The target is ribosomal RNA large subunit methyltransferase H from Campylobacter hominis.

Target sequence: MSEIFVNSIQKNKNDFAMQIAEYIKMSQKFAALKDNVFFNQKIAKAQSIGKDEALKSYDEVYFAHKKGYLIALDERGEMIDSLQFAEILSKNSQISFFIGGAYGLSENFKQKMDKIISLTKLTLAHKIAKLMLFEQIFRGLCINAGHPYHK

Starting minibinder sequence: GSELDELGAELMRLLRRMARSPDSDTYPAFFEQLLQFAAVIRKASDDDDDDDRERALRKFLSRWNEFMEVRKRIIRRADRRRH

Backbone model:
């Protein structure tokens, strides 16, 4: 069974926790989809200091969580369609997605990714972008399984 | 705002269409409207009005929940036909 990790930096488990849990449940017959949320006092302090300290703190917490095929979400990343997304899911037994914190992701971290993608040309709040990522993952799993969810 | 009200109404129309005709090809149109709704929320949060931002996020969440319920019915119907 494939493993898919969604890694994010968020202070609070939040308004969308129930929706994310539902995507995980709906996906479980296709893949082990996991929601890893990171936040601590070091990140909070780094974010109050500024961009460079914040980016360093994100790199530190994400270091041990780079497993399998590595994908960063970035507004300037490659836009891919649903079939391309589904193909990435089908070709890789283990995938780690990384969503940046308030200051995004460092250039050094992004250079270590196998792919950098964007879900839309529109600038979205991080919580909404995460929710949309879960929808796209589930949609891609359904495409690969021959389910008509994508129609 | 009235822009959010118009986007919300269109989302509801597409949701009802998807629920009535599960084989229809309305998902791309619905998802595009969801993205527009999300972009308007992002713009509103730039104005630093926490009450308006929270209300917009709750409307978005409500629409997303309705979307998920419609899509779950489609999944259950498809699973019954395959099994």
């Amino acid at each position: 069974m494939s493993e898919i990790f969604v890694n994010s930096i968020q202070k609070n488990k939040n308004d969308f926790a129930m929706q994310i849990a539902e995507y995980i449940k709906m996906s479980q017959k296709f893949a082990a989809l996991k929601d890893n949320v990171f936040f601590n006092q070091k990140i909070a302090k780094a974010q109050s200091i500024g961009k460079d300290e914040a980016l360093k703190s994100y790199d530190e917490v994400y270091f041990a969580h780079k497993k399998g095929y590595l994908i960063a979400l970035d507004e300037r990343g490659e836009m891919i369609d649903s079939l391309q997304f589904a193909e990435i899911l089908s070709k890789n037994s283990q995938i780690s997605f990384f969503i940046g914190g308030a200051y995004g992701l460092s250039e050094n971290f992004k250079q270590k990714m196998d792919k950098i993608i964007s879900l839309t040309k529109l600038t979205l709040a991080h919580k909404i972008a995460k929710l949309m990522l879960f929808e796209q993952i589930f949609r891609g799993l359904c495409i690969n399984a021959g389910h008509p969810y994508h129609k | 705002g009235s822009e959010l009200d118009e986007l919300g109404a269109e989302l509801m129309r597409l949701l009802r269409r998807m629920a009535r005709s599960p084989d229809s090809d309305t998902y791309p149109a619905f998802f595009e409207q969801l993205l527009q709704f999300a972009a308007v929320i992002r713009k509103a949060s730039d104005d630093d009005d926490d009450d308006d931002r929270e209300r917009a996020l709750r409307k978005f969440l409500s629409r997303w929940n309705e979307f998920m319920e419609v899509r779950k019915r489609i999944i259950r119907r498809a699973d019954r036909r395959r099994h």

All structures and binding effects described here are predicted by computation, and none is measured.

With D25R+F31S, modelled binding drops relative to the starting design. The binder's Phe31, in helix 2, lies against target Met132 and Glu135, whereas serine only grazes target Arg139, and Arg25 finds no stable partner. Binder Arg71 and Ile75 also lose contacts with target Tyr149. Removing the ring plausibly leaves the methionine poorly covered, although the substitutions are not tested separately.

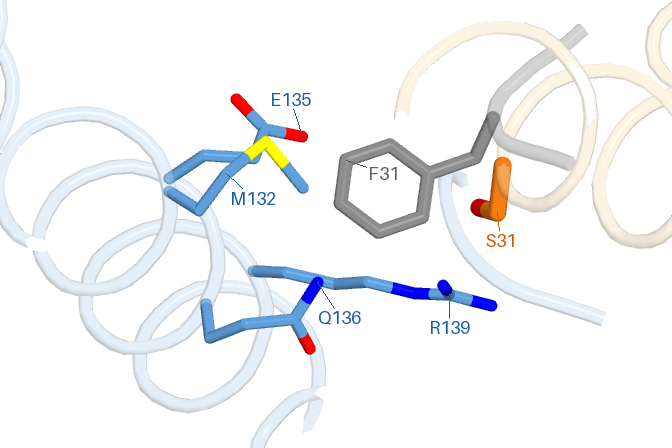
F31S beside target Met132, Glu135 and Arg139, with the old side chain in gray, the new one in orange and target residues in blue. In every panel, a dashed line is a polar contact in that particular model; only those that persist from model to model count as bonds in the text.

For D25E+F67R, predicted binding suffers greatly. The binder's Phe67, in helix 3, normally rests against target Glu135, while its Asp25 only brushes target Lys151. Arginine might seem a natural partner for the glutamate, but the complex cannot be modelled reliably, so no new contacts explain the loss.

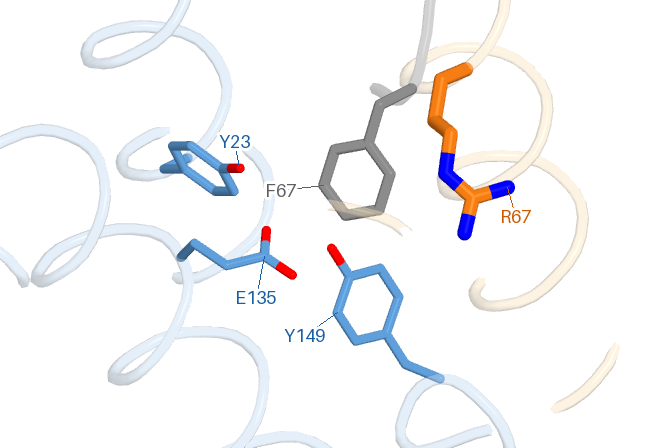
F67R with target Tyr23, Glu135 and Tyr149.

Evaluation of Y27I+F31S indicates weaker predicted binding. The binder's Tyr27, in helix 2, hydrogen-bonds to target Glu135 and lies along Arg139. Isoleucine has no hydroxyl to offer and contacts target Tyr149 instead. Binder Ser31 now hydrogen-bonds to target Arg139, apparently too little to compensate for two missing rings.

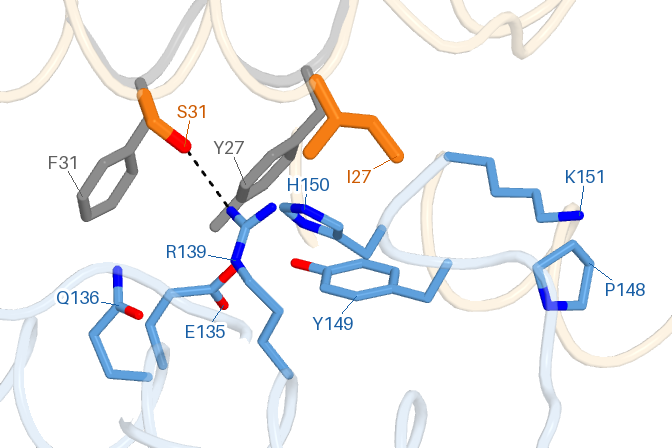
Y27I+F31S near target Glu135, Arg139 and Tyr149.

Variant D25E+L61F has lower predicted affinity than the running best. In helix 3, binder Leu61 touches both Phe16 and Gln19 of the target, but the more rigid phenylalanine retains only Phe16. Binder Glu25 makes no lasting contact, and binder Arg71 loses its hydrogen bond to the backbone of target Tyr149. Leucine may simply fit this site better.

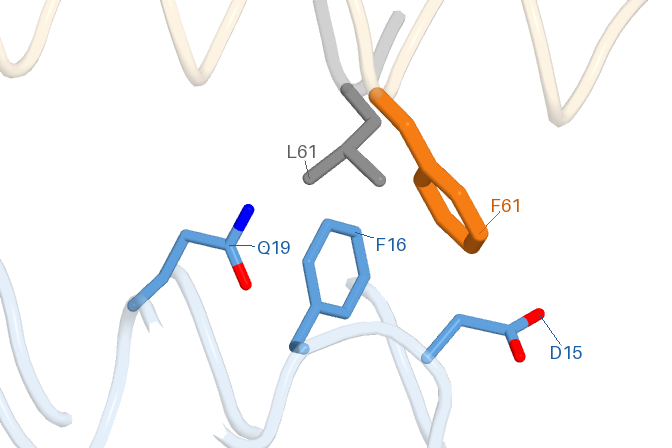
L61F with target Asp15, Phe16 and Gln19.

Against the running best, A39I+I75Y is predicted to bind more tightly. Binder Ile39, in helix 2, meets target Leu122 as alanine did, with more nonpolar surface. In helix 3, Tyr75 keeps the isoleucine's contacts with target Phe138 and Tyr149, extends to Cys142 and His147, and hydrogen-bonds to Lys29 and His147. A ring with a polar tip seems well suited to this hydrophobic site with its polar rim. Both substitutions are carried forward.

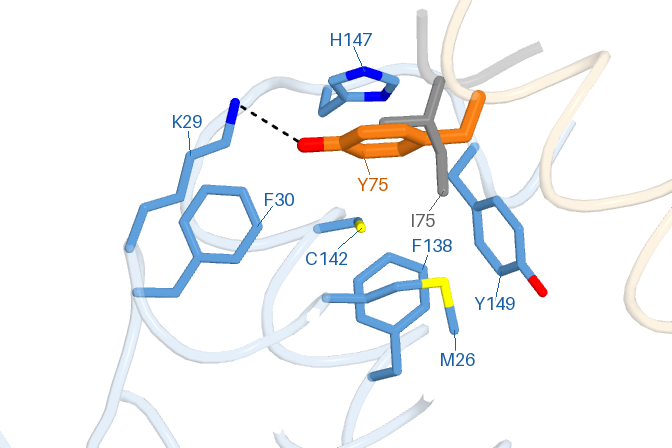
I75Y among target Lys29, Phe138, Cys142, His147 and Tyr149.

The complex bearing P22R+L34Q is likely looser than that of the running best. Binder Leu34, in helix 2, sits against target Met132, which the polar glutamine hardly reaches. In the preceding loop, Arg22 gives up the proline's faint contact with target Lys151. Reduced hydrophobic cover or a more flexible loop could be responsible.

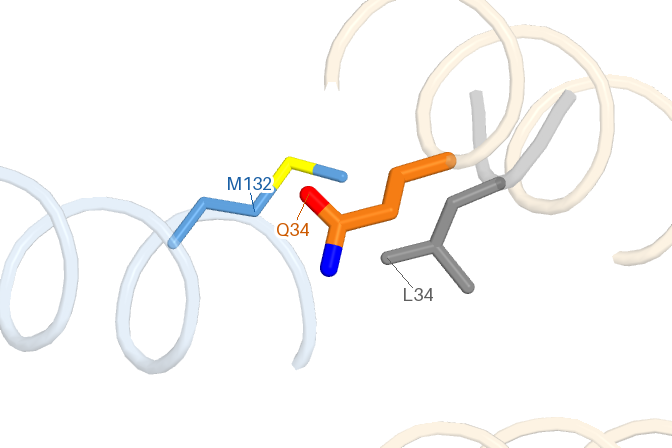
L34Q beside target Met132.

With Y27Q+D79N, modelled binding falls sharply. Binder Gln27 exchanges the tyrosine's contacts with target Glu135 and Arg139 for a hydrogen bond to the Lys151 backbone. In helix 3, neutral Asn79 hydrogen-bonds to target His147 but cannot reproduce the aspartate's salt bridge with Lys29. The new bonds appear to be poor replacements for a packed ring and a charge pair.

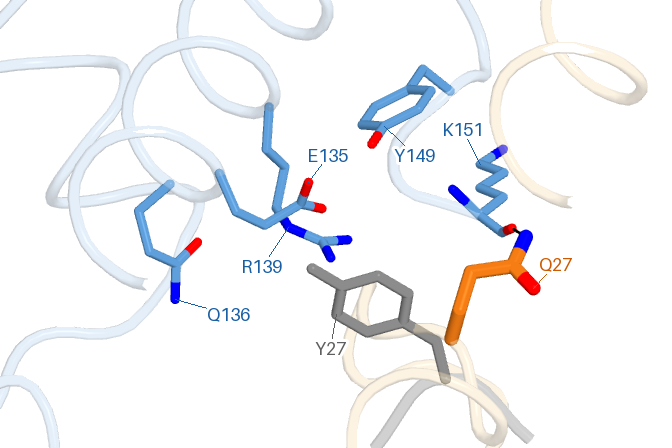
Y27Q with target Glu135, Arg139 and Lys151.

In the case of F31L+F60L, predicted binding is essentially unaffected. Binder Leu60, in helix 3, preserves the phenylalanine's contact with target Ile128. Binder Leu31 leaves target Met132 and only skims Gln136, while binder Tyr27 gains packing against target Glu135. Neither ring therefore seems indispensable, but the running best is retained.

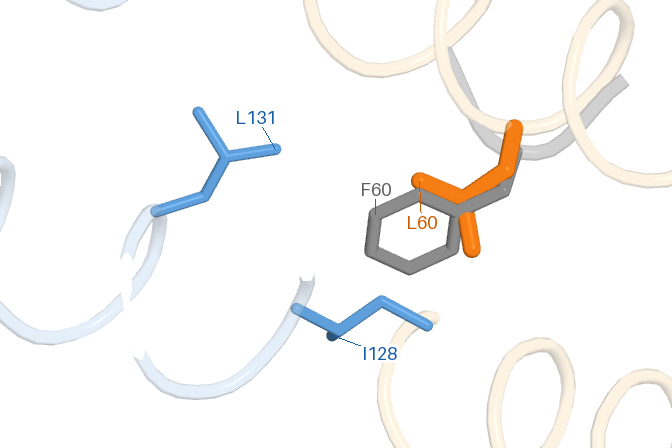
F60L with target Ile128 and Leu131.

When D23H+F31Y is evaluated, predicted binding proves much weaker. The binder's loop residue His23 brushes target Lys151, where aspartate had no steady partner, and binder Tyr31 still contacts target Met132. These small differences do not account for the outcome. A possible clue is that binder Tyr27 loses its hydrogen bond to target Glu135.

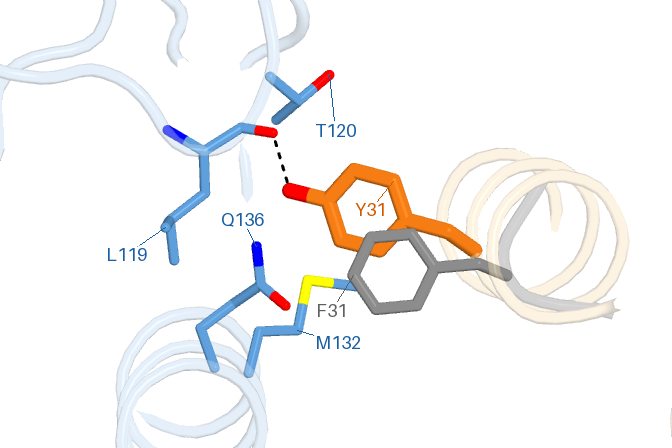
F31Y with target Leu119, Thr120, Met132 and Gln136.

Variant S24G+P28A+L35I, all in helix 2, has higher predicted affinity than the running best. Binder Ile35 keeps target Met132 but loses the leucine's contacts with Thr120 and Leu124. Positions 24 and 28 make little or no contact before or after. Elsewhere, binder Tyr27 packs against target Glu135, and binder Asp79 gains a backbone hydrogen bond with target His147. The benefit may be indirect, since replacing proline could let the helix settle differently. All three substitutions are kept.

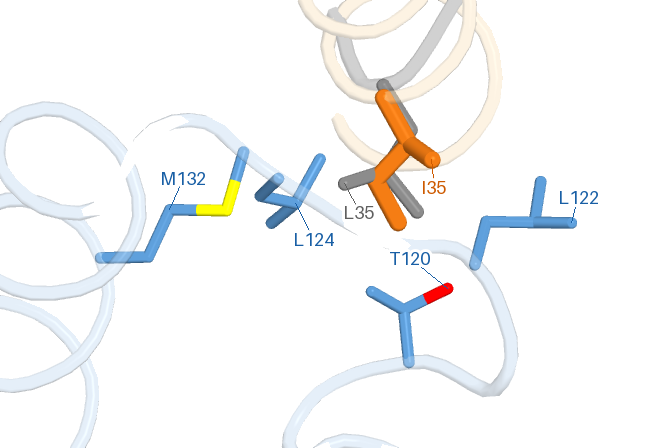
L35I with target Thr120, Leu122, Leu124 and Met132.

Compared with the running best, L34K+I41V is expected to bind far more weakly. Neither original helix 2 residue has a steady target contact at this stage. Binder Val41 now reaches target Ile128, Lys34 grazes target Met132 and Glu135, and binder Asp79 loses its hold on target His147. The contacts scarcely explain so large a decline, though a charge beside the hydrophobic patch may be unfavorable.

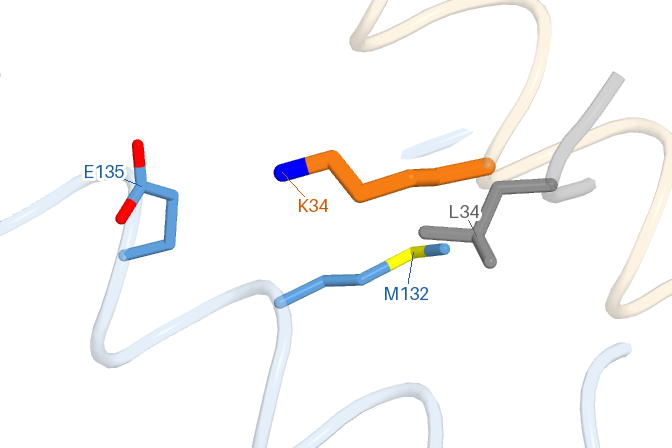
L34K near target Met132 and Glu135.

The complex with K72R+R82K, both in helix 3, is likely no different in strength from that of the running best. Binder Arg72 maintains the lysine's salt bridge with target Glu22, although its packing against Glu22 and Met26 disappears. Binder Lys82 loses the arginine's hydrogen bond to the target Ala145 backbone and its contact with His147. These charge-preserving exchanges seem tolerated, but are not adopted.

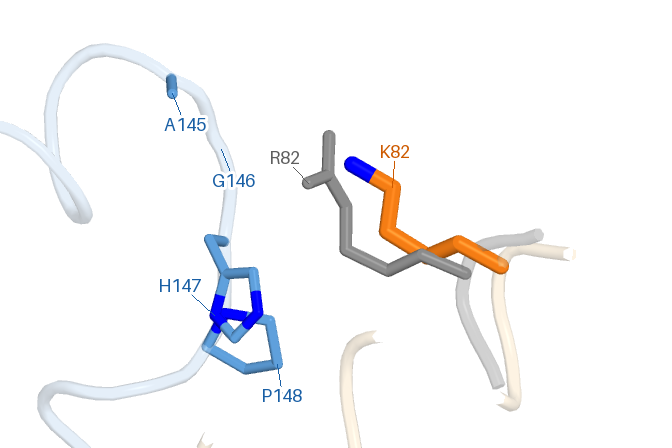
R82K with target Ala145, Gly146 and His147.

With R42Q+M68F, modelled binding rises. In helix 2, binder Arg42 lay against target Thr123, whereas glutamine hydrogen-bonds to the backbone of Thr123 and Ala125 and contacts Leu124. An amide, being both donor and acceptor, suits such an exposed loop backbone. In helix 3, Phe68 keeps the methionine's contacts with target Gln19, Glu22 and Tyr23 and also reaches Met26. Either change could contribute, and the pair joins the running best.

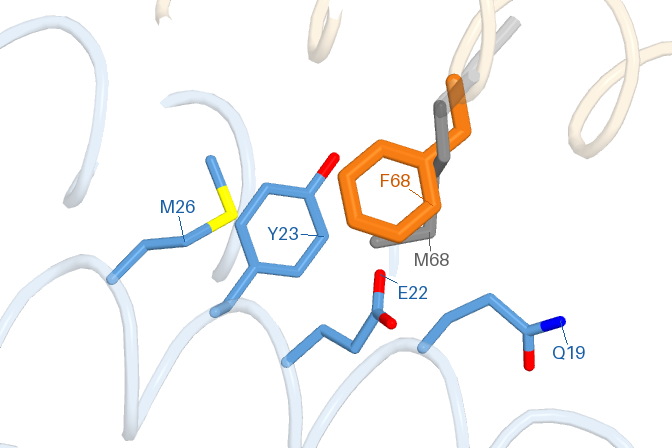
M68F against target Gln19, Glu22, Tyr23 and Met26.

As for Q36D+F67A+Y75L, predicted binding deteriorates severely. Binder Gln36 has only marginal contact with target Leu122, but the other substitutions remove the ring against target Glu135 and the tyrosine spanning target Met26, Lys29, Phe138 and His147. No dependable arrangement of the complex emerges, so blaming the smaller side chains remains an inference.

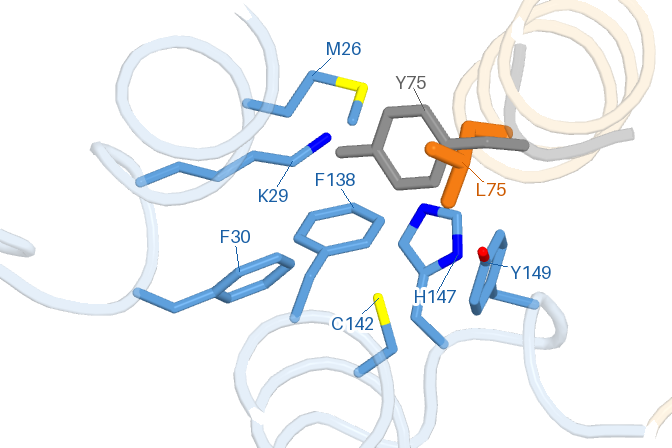
Y75L with target Met26, Lys29, Phe138, His147 and Tyr149.

Evaluated together, F60W+K72Q+A78I greatly hurts predicted binding. The bulkier binder Trp60 still contacts only target Ile128, while Ile78, in helix 3, adds target His147 to the alanine's contact with Pro148. Binder Gln72 keeps target Met26 but forfeits the Glu22 salt bridge, which arginine had preserved. Binder Ile39 and Gln42 also slip off target Leu124. Lost charge pairing and excess bulk are both plausible causes.

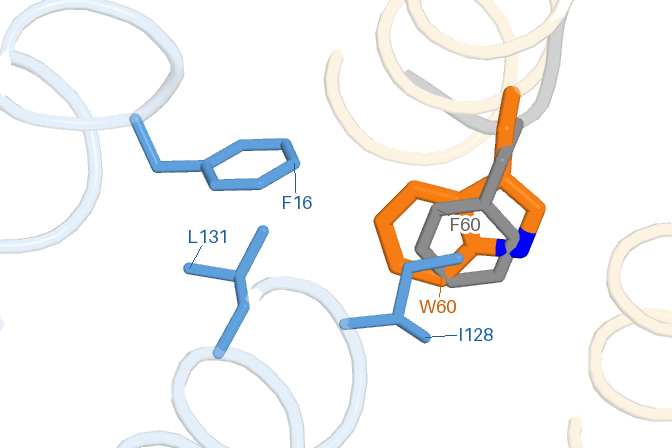
F60W with target Phe16, Ile128 and Leu131.

Variant N65Q+F68V+R71E, all in helix 3, has far lower predicted affinity than the running best. Binder Gln65 conserves the asparagine's hydrogen bond to target Gln19, but Val68 falls short of target Met26. Binder Arg71 sat near the like charge of target Arg139, so reversal might look attractive. However, glutamate lands near target Glu135, trading one likely repulsion for another, and hydrogen-bonds to target Tyr23 instead of the Tyr149 backbone.

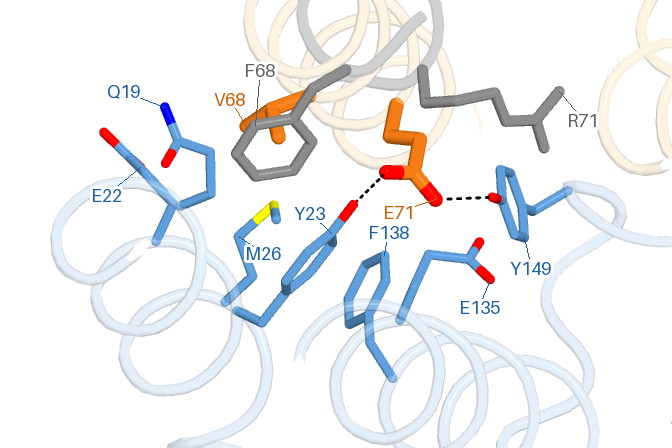
R71E+F68V with target Tyr23, Met26, Glu135 and Tyr149.

Relative to the running best, G24Y+Y27E+F31L is predicted to bind much more weakly. Binder Tyr24 reaches target Arg139 and His150, which glycine could not pack against, and Glu27 forms a salt bridge with Arg139. Yet the Tyr27 hydrogen bonds to target Glu135 and Gln136 vanish, and binder Leu31 leaves target Met132 and Glu135. Because F31L was tolerated earlier, suspicion falls on the other substitutions, particularly as every design lacking Tyr27 fares worse.

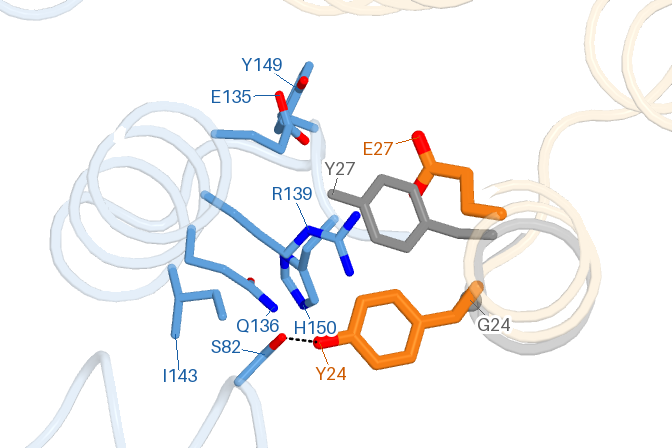
Y27E+G24Y with target Glu135, Gln136, Arg139 and His150.

The complex carrying F31R+Q36E is likely about as tight as that of the running best. Binder Arg31 loses the phenylalanine's contact with target Glu135 but still lies against Met132 and hydrogen-bonds to the Leu119 backbone. Its long aliphatic stem may stand in for the ring. Binder Glu36 gives up only a faint contact with target Leu122, and the running best stands.

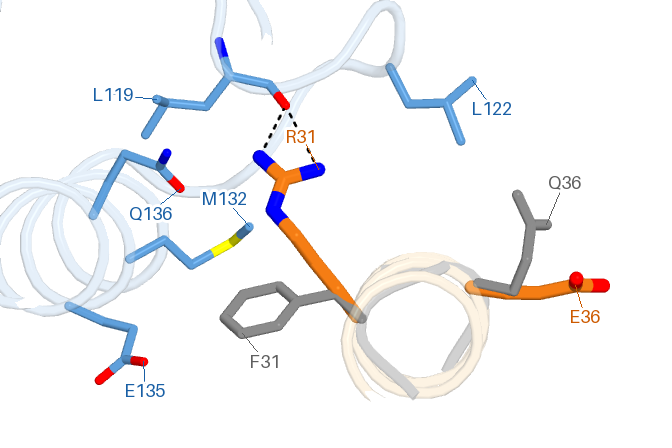
F31R+Q36E with target Leu119, Leu122, Met132 and Glu135.

The best design overall combines S24G+P28A+L35I+A39I+R42Q+M68F+I75Y. It is predicted to bind far better than the starting design, and its interface is modelled with confidence.

Final sequence: GSELDELGAELMRLLRRMARSPDGDTYAAFFEQLIQFAIVIQKASDDDDDDDRERALRKFLSRWNEFFEVRKRIYRRADRRRH

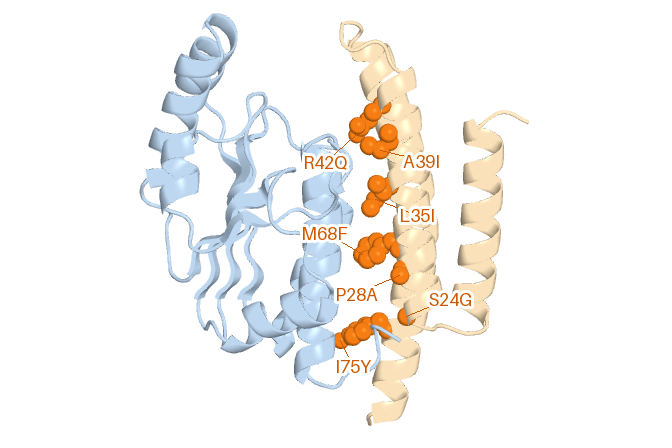
The final complex, with the target in pale blue, the binder in pale orange and side chains that differ from the start as orange spheres.

The predictions favor a binder that presents two helices, with aromatic packing supported by well-placed polar groups. On helix 2, they favor Tyr27 bonded to target Glu135, isoleucines at 35 and 39 against target Met132 and Leu122 respectively, and Gln42 along the target's loop backbone. Position 31 can accept phenylalanine, leucine or arginine, whereas designs with serine or tyrosine there fare worse.

On helix 3, the favored residues are phenylalanine or leucine at 60, Leu61, Phe67, Phe68 and Tyr75, together with the unvaried Trp64, which covers target Tyr23, Leu131 and Met132. Arg71 bonds to the target backbone, a positive charge at 72 pairs with target Glu22, and Asp79 pairs with target Lys29.

Since substitutions always come in groups, individual assignments remain tentative. The predictions nonetheless argue against replacing the rings at 27, 67, 68 and 75, neutralizing either salt bridge, placing polar residues at 34, or giving up established packing merely to bring opposite charges together.